# Nanobody variants against a DUF4442 domain-containing protein

The target is a DUF4442 domain-containing protein from Actinomycetes.

Target sequence: MPTDTNPLTATVARLSAPGADPTDLEQLRSVVDSMVPFNSFVGVRITELTPEYAVAQLPVRPELMNHFGTIHAGAMFLTAEVAGAGAFSGAMAPRIAHVERFVLRESREAFLKPPSGGIRARATVDTQTVAAVLARRATERFELKGTALMHDDAGVLVARMDLDYVAWVTAG

Starting nanobody, numbered sequentially along its chain: QLQLVESGGGLVQAGGSMRLSCAASRNSAKLVVGWHRQAPGKQRELVAKILLGIISYADSVKGRFTISRDNTKNTVYLQMNSLKVEDTAVYYCAARGLFNFLKYWGQGTQVTVSS

Modelled complex:
């Protein structure tokens, strides 16, 4: 259980929000990555999950192509949505066991360019809202905005998605 | 579907220790698992919960109680030290998925702390 770590390891200024052990973040990534059977069926994976952002990756598979031979917009939507759920989870990690419900209420996608190859979505959520929720430690319902930027294998920004969440947390 | 079985309760003198166990009928490693308690005439309250390595305690038990998990046995433990008469209650194990408000509950185990 290092973490401190580094260089290494050694010692280190503690970096983080209480309860955000790096080992806990990797285990959280694994849970969120594997909890939805549809994501596994499509092949979307969460490859990074931090308090500041998350990344999801969509592979190149024939079953995911549209009639032009590029990634289907529905698969791009899913990739961004998965990245957003990861970003929520990472940002809320200190209170993640207190989150009892989390839903995407509304989203808007902009498809900017045809993708080449697979899709990598990097998502963030509004840090000011999360910081306030973490500080209150109250039972509450709150709304949270997020954004996912999607790049293809050539590094081109091919889409972005705005995300509007509603979540419920219990005191603690 | 998921079944939770508490054990380890009983009678103990104030200042004593006791360990409760919550065994799950299937893999619970990725679940939020918690202990709640209900004293006579009072509402059920959260005591402790664990998700992976993320742990939370009620203020009334911090420093005295420790929650832990053995994933090889699908069991979550509550180690209760420095017990007080006011810890007397039925202790319930509860589990739920991440982001899921629907909980599975055990049937409870009585803890009685005598002075």
């Amino acid at each position: 259980m290092p973490t401190d770590t580094n260089p290494l390891t050694a010692t280190v200024a503690r970096l983080s929000a209480p309860g955000a052990d790096p080992t806990d973040l990797e285990q959280l990534r694994s849970v969120v990555d594997s909890m939805v059977p549809f994501n596994s069926f499509v092949g979307v994976r969460i490859t990074e999950l931090t308090p500041e952002y998350a990344v999801a990756q969509l592979p190149v598979r024939p079953e995911l192509m549209n009639h032009f031979g590029t990634i289907h917009a529905g698969a791009m939507f899913l990739t961004a949505e998965v990245a957003g759920a990861g970003a929520f989870s990472g940002a809320m990690a200190p209170r993640i066991a207190h989150v009892e419900r989390f839903v995407l209420r509304e989203s808007r996608e902009a498809f900017l360019k045809p993708p080449s190859g697979g899709i990598r979505a990097r998502a963030t959520v509004d840090t000011q809202t999360v910081a306030a929720v973490l500080a209150r430690r109250a039972t509450e319902r709150f709304e949270l905005k997020g954004t996912a930027l999607m790049h293809d294998d050539a590094g081109v920004l091919v889409a972005r998605m705005d995300l509007d969440y509603v979540a419920w947390v219990t005191a603690g | 579907q998921l079944q939770l079985v508490e054990s380890g309760g009983g009678l103990v003198q104030a200042g004593g220790s006791m360990r409760l166990s919550c065994a799950a009928s299937r893999n619970s490693a990725k679940l939020v698992v918690g202990w709640h308690r209900q004293a006579p005439g009072k509402q059920r309250e959260l005591v402790a919960k664990i998700l992976l390595g993320i742990i939370s305690y009620a203020d009334s038990v911090k420093g005295r109680f420790t929650i832990s998990r053995d994933n090889t046995k699908n069991t979550v433990y509550l180690q209760m030290n420095s017990l007080k008469v006011e810890d007397t209650a039925v202790y319930y194990c509860a589990a739920r998925g991440l982001f899921n408000f629907l909980k599975y509950w055990g049937q409870g185990t009585q803890v009685t702390v005598s002075s």

All structures and binding effects described here are computed predictions, not measurements.

## Round 1: K30->S + F101->P

The binder edits K30->S + F101->P, in CDR1 and CDR3, are predicted to improve binding greatly. Serine keeps the lysine's contact with target V31 but gives up its hydrogen bond to target S34. At position 101, phenylalanine rests against target R101, whereas proline meets both E100 and R101. Proline restricts the backbone and may hold CDR3 in a shape that suits this target strand, although this round cannot separate the two edits. Both are carried forward as the working design.

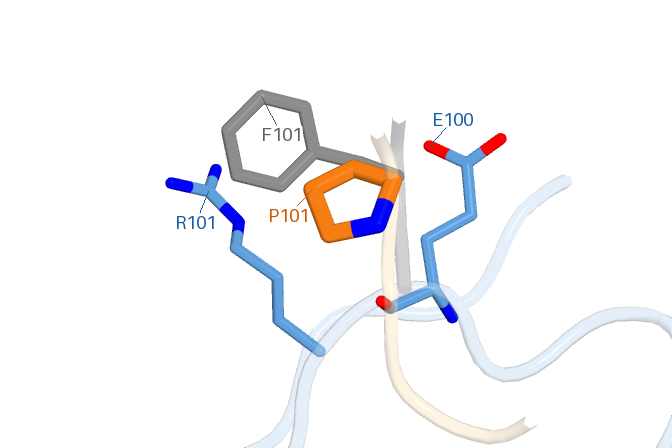
Binder F101->P beside target E100 and R101, with the old side chain in gray, the new one in orange and target residues in blue. These views use one predicted model apiece and draw its polar contacts as dashes; a bond that most other predictions lack is treated as absent in the text.

## Round 2: L52->W + G53->N

With L52->W + G53->N in CDR2, predicted affinity is essentially unchanged. Binder L52 lies against target Q27 and V31, while tryptophan covers D24, Q27 and L28 on the same helix. Binder G53 only grazes the target, but asparagine hydrogen bonds to target D21 and D24. Elsewhere, binder S30 and S56 lose their packing against target V31 and H98, respectively, and binder K62 moves away from the like charge of target R137. The gains and losses may cancel, and the working design stays as it is.

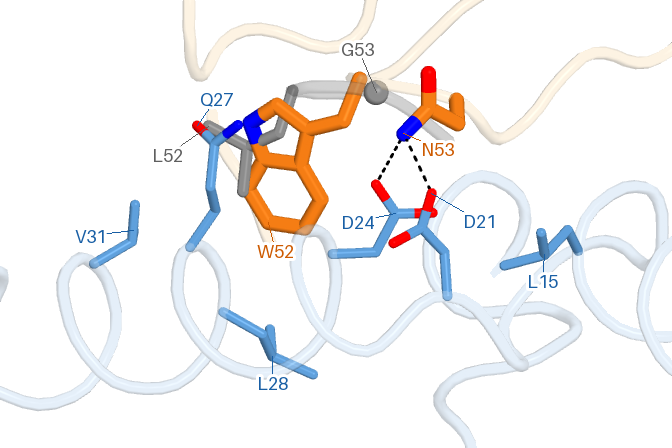
Binder L52->W + G53->N with target L15, D21, D24, Q27, L28 and V31.

## Round 3: F99->E

The CDR3 edit F99->E makes the nanobody far less likely to bind, by the model. In the working design, binder F99 sits in a hydrophobic cluster formed by target F88, I96, V99 and F102. The variant has no reliable bound pose, so its contacts are unknown. Glutamate probably fails here because it removes the aromatic ring and brings a charge that is costly to bury. F99 is retained.

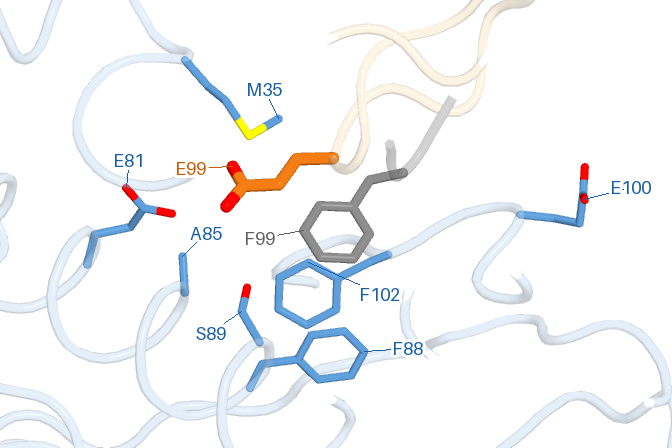
Binder F99->E with target residues including M35, F88, E100 and F102.

## Round 4: F99->S

Computed binding goes down sharply with F99->S. Again the model cannot place the nanobody with confidence. Serine is uncharged, so the charge of glutamate cannot be the whole explanation at this position. A small polar side chain would leave target F88, I96, V99 and F102 largely uncovered, which points to lost hydrophobic packing as the shared cause. The edit is dropped.

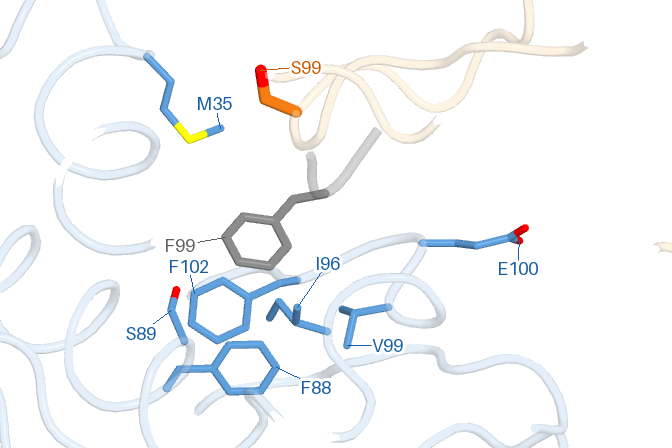
Binder F99->S laid onto the working design's pose, with target residues including F88, I96, V99 and F102.

## Round 5: L98->Y + F99->Y

The CDR3 pair L98->Y + F99->Y is predicted to impair binding severely. Before the edits, binder L98 contacts target M35, next to the cluster that holds binder F99. Afterward, no dependable pose emerges. Tyrosine at 99 keeps the ring but would add a hydroxyl to nonpolar surroundings, and tyrosine at 98 needs more room than leucine. Either change or both could be responsible, and neither is kept.

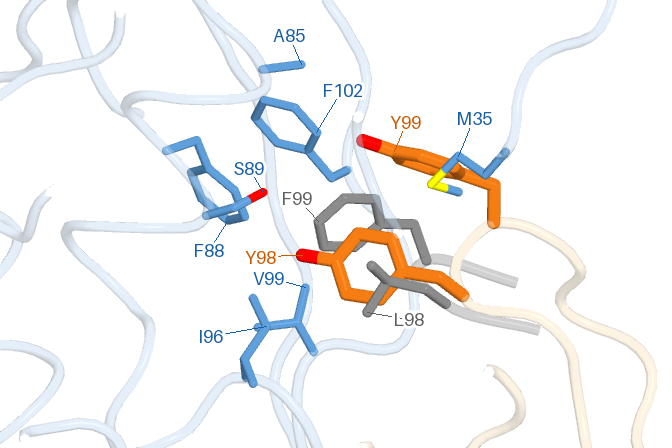
Binder L98->Y + F99->Y laid onto the working design's pose, with target residues including M35, F88, I96 and F102.

## Round 6: N100->H

Predicted affinity is lower after N100->H in CDR3. Both asparagine and histidine make a backbone-to-backbone hydrogen bond with target E100, but the neighboring binder P101 loses its contact with target R101. The bulkier imidazole ring may alter how the loop lies along the target strand, so a side chain could matter even where the contact is through the backbone. The working design keeps N100.

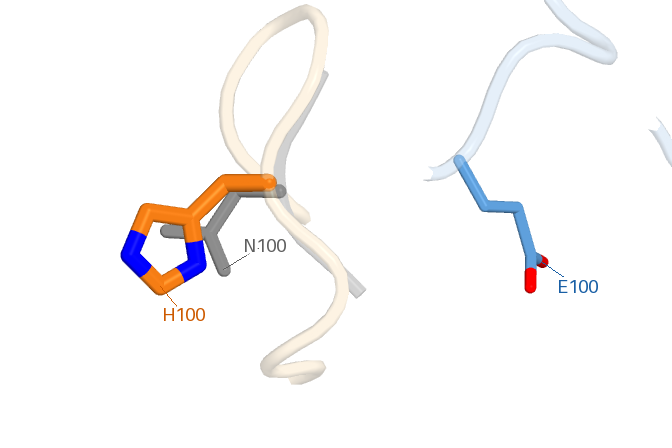
Binder N100->H next to target E100.

## Round 7: G53->K

With G53->K in CDR2, computed binding goes down. Like glycine, lysine makes only glancing contact with target D24 and Q27, and it forms no salt bridge with the aspartate. The contacts do not explain the decline, though the loop may pay for losing glycine's backbone freedom without gaining bonds like those of asparagine in round 2. G53 stays.

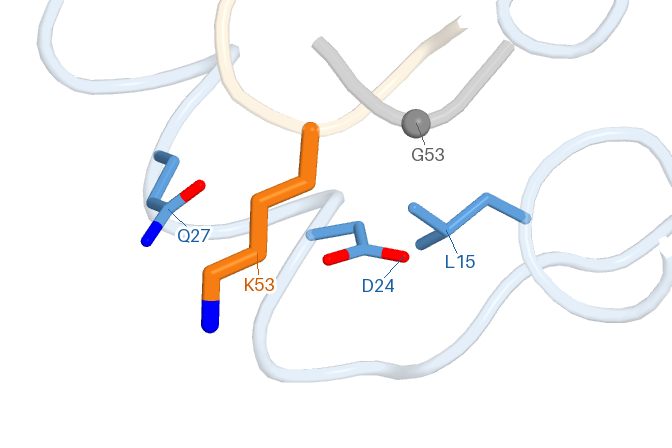
Binder G53->K near target L15, D24 and Q27.

## Round 8: S30->F + V32->L

The CDR1 edits S30->F + V32->L leave the design much less likely to bind, by the model. In the working design, binder S30 touches target V31 and binder V32 touches target A97. The variant's placement is too uncertain for new contacts to be assigned. Both edits add bulk and may crowd the loop against the target helices, but their separate effects are unknown. Neither is carried forward.

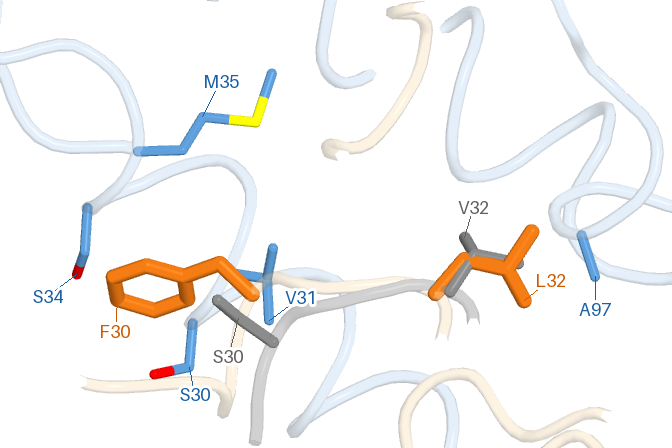
Binder S30->F + V32->L with the target's S30, V31, S34, M35 and A97.

## Round 9: V33->M + P101->G

Combining V33->M + P101->G, in CDR1 and CDR3, gives a much lower predicted affinity. Binder position 33 has no consistent target contact as either valine or methionine, so any effect there is probably indirect. Glycine at 101 trades proline's packing against target E100 and R101 for a backbone hydrogen bond to E100. Binder K49 and R96 gain salt bridges to target E100, while binder I54 loses contact with target D24. A more flexible CDR3 could outweigh the new polar contacts, although the methionine may also contribute. The working design is unchanged.

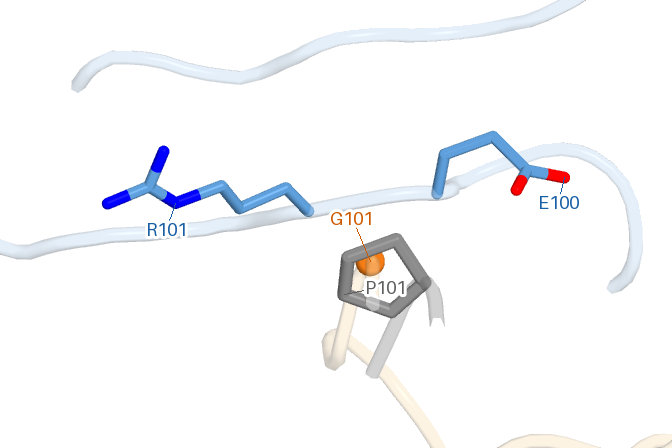
Binder P101->G beside target E100 and R101.

## Round 10: L51->F + R96->K

The edits L51->F + R96->K, in CDR2 and CDR3, are predicted to impair binding. Phenylalanine keeps the leucine's contact with target I96 and extends to L28 and A97. Binder R96 hydrogen bonds to the backbone of target A97 and V99, whereas lysine bonds only to V99. Binder K49 gains a salt bridge to target E100, but binder N100 and P101 lose their contacts with that residue, and binder I54 leaves target D24. Arginine's broad guanidinium group may bridge the backbone carbonyls better than lysine's amine, though the loss cannot be assigned to one edit. Both are set aside.

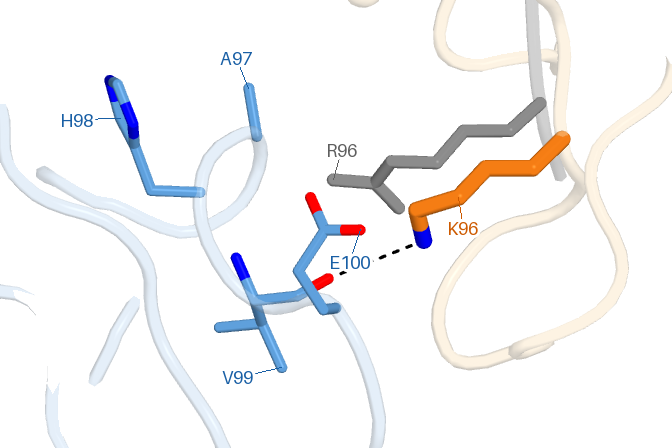
Binder R96->K with target A97, H98, V99 and E100.

## Round 11: P101->I

Computed binding goes down steeply with P101->I. Isoleucine still touches target E100 and R101, but the backbone hydrogen bond between binder N100 and target E100 disappears. A new salt bridge from binder K49 to target E100 and a contact between binder L52 and target L28 do not compensate. Nonpolar contact at 101 thus seems insufficient, and proline's effect on loop shape is the likelier source of its advantage. P101 remains.

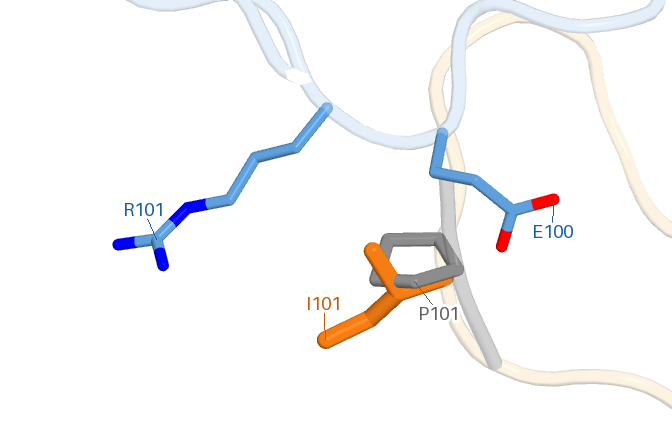
Binder P101->I beside target E100 and R101.

## Round 12: P101->G

On its own, P101->G makes the nanobody far less likely to bind, by the model. Here glycine has no lasting contact with the target, and binder F99 and S56 lose their packing against target V99 and H98, respectively. Several other changes look favorable: binder K49 and R96 form salt bridges with target E100, binder L52 reaches target L28, and binder K62 moves away from target R137.

Glycine is therefore enough to cause a large predicted loss without the methionine of round 9. Together with the isoleucine result, this supports the inference that proline's constrained backbone positions CDR3. The edit is not kept.

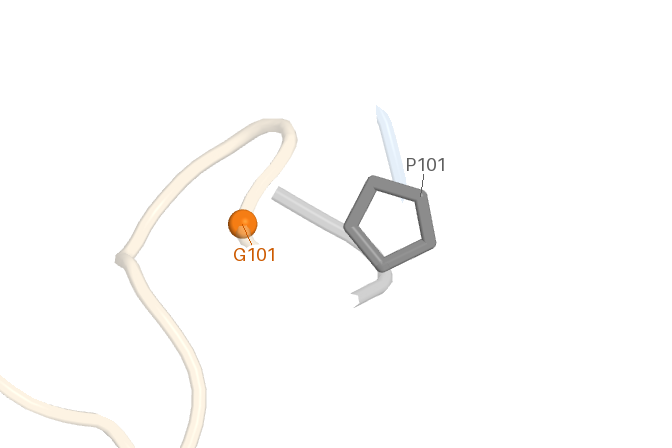
Binder P101->G, with the old binder laid onto the new pose and no target residue near enough to be drawn.

## Round 13: R96->L

Predicted affinity is far lower with R96->L in CDR3. Arginine lies against target E100 and donates hydrogen bonds to the backbone of target A97 and V99. A leucine side chain cannot make these bonds, and the model finds no trustworthy pose for the variant. This suggests that R96 is a polar anchor, in line with the milder decline of the lysine-containing variant, which retains part of that bonding. The working design keeps R96.

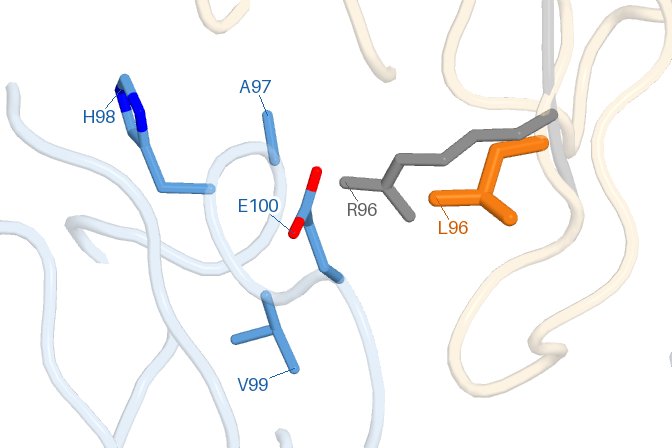
Binder R96->L with target A97, H98, V99 and E100.

## Round 14: S30->R

The CDR1 edit S30->R is predicted to improve binding. Arginine preserves the contact with target V31 and adds a hydrogen bond to target S34, as the starting lysine does. A long side chain with a polar tip appears able to lie along the valine and still reach the serine one helical turn away. The result also hints that the gain in round 1 comes from proline rather than from removing lysine. R30 joins the working design.

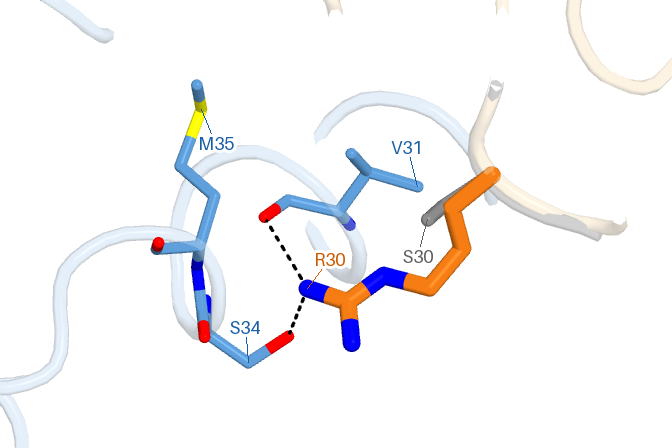
Binder S30->R with target V31, S34 and M35.

## Round 15: L52->V

With L52->V in CDR2, computed binding goes up. The shorter valine stays against target Q27 but no longer reaches V31. The added contacts appear in CDR3, where binder L98 now meets target I96 and binder F99 meets target M35. A smaller residue at 52 may let these hydrophobic side chains settle more closely, whereas the tryptophan-containing variant of round 2 adds local contacts for no net gain. V52 is carried forward.

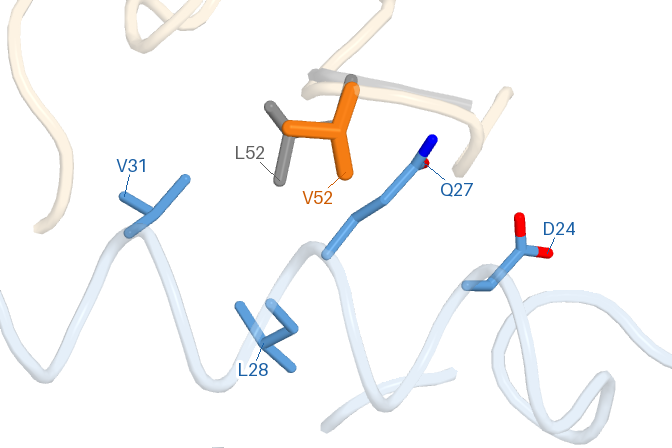
Binder L52->V with target D24, Q27, L28 and V31.

## Round 16: R30->Y + V32->L

The CDR1 pair R30->Y + V32->L gives a much lower predicted affinity. Tyrosine contacts target L8 and V31 but lacks the hydrogen bond to S34, while leucine still touches target A97. The nanobody shifts, and binder L51, I54 and S56 lose their packing against target I96, D24 and H98, respectively. Binder V52 gains contact with target V31 and binder R96 forms a salt bridge with target E100, without offsetting the loss. As in round 8, extra CDR1 bulk may displace the binder, but both rounds pair an aromatic residue at 30 with V32->L, so neither edit is isolated. Both are dropped.

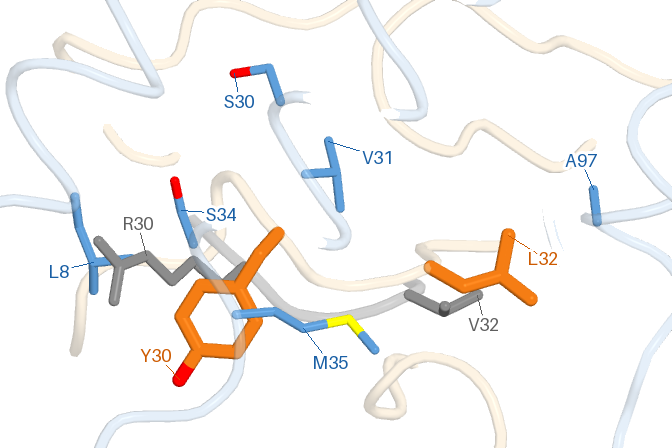
Binder R30->Y + V32->L with the target's L8, S30, V31, S34, M35 and A97.

## Final design

The best design is that of round 15, which differs from the start by K30->R + L52->V + F101->P. Its predicted affinity is far higher than the starting design's, and its interface is modelled with confidence.

Final sequence: QLQLVESGGGLVQAGGSMRLSCAASRNSARLVVGWHRQAPGKQRELVAKILVGIISYADSVKGRFTISRDNTKNTVYLQMNSLKVEDTAVYYCAARGLFNPLKYWGQGTQVTVSS

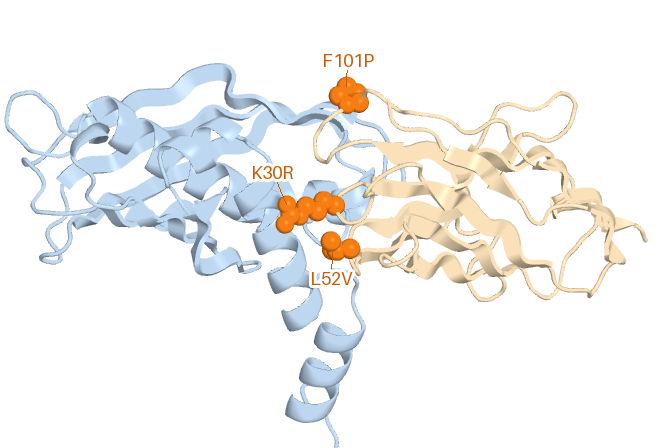
The whole final complex, with the target in pale blue, the binder in pale orange and the side chains that differ from the start as orange spheres.

## What this target wants from a binder

The predictions favor an interface centered on CDR3. Binder position 99 calls for phenylalanine, whose ring sits among target M35, F88, I96, V99 and F102, supported by binder L98. Position 96 calls for arginine, which bonds to the backbone of target A97 and V99. Proline at 101 and asparagine at 100 appear to align the loop with the target strand at E100, where binder K103 adds a salt bridge.

Around this core, the model prefers a long hydrogen-bond donor such as arginine at binder position 30, spanning target V31 and S34. In CDR2, it favors a compact valine at 52 and glycine over lysine at 53, both facing target Q27.

The predictions argue against charged or small polar residues at binder position 99, paired tyrosines at 98 and 99, leucine at 96, histidine at 100, replacement of P101, and an aromatic residue at 30 combined with leucine at 32. Extra salt bridges to target E100 are a poor guide, since they repeatedly appear in variants that lose other contacts and have lower predicted affinity.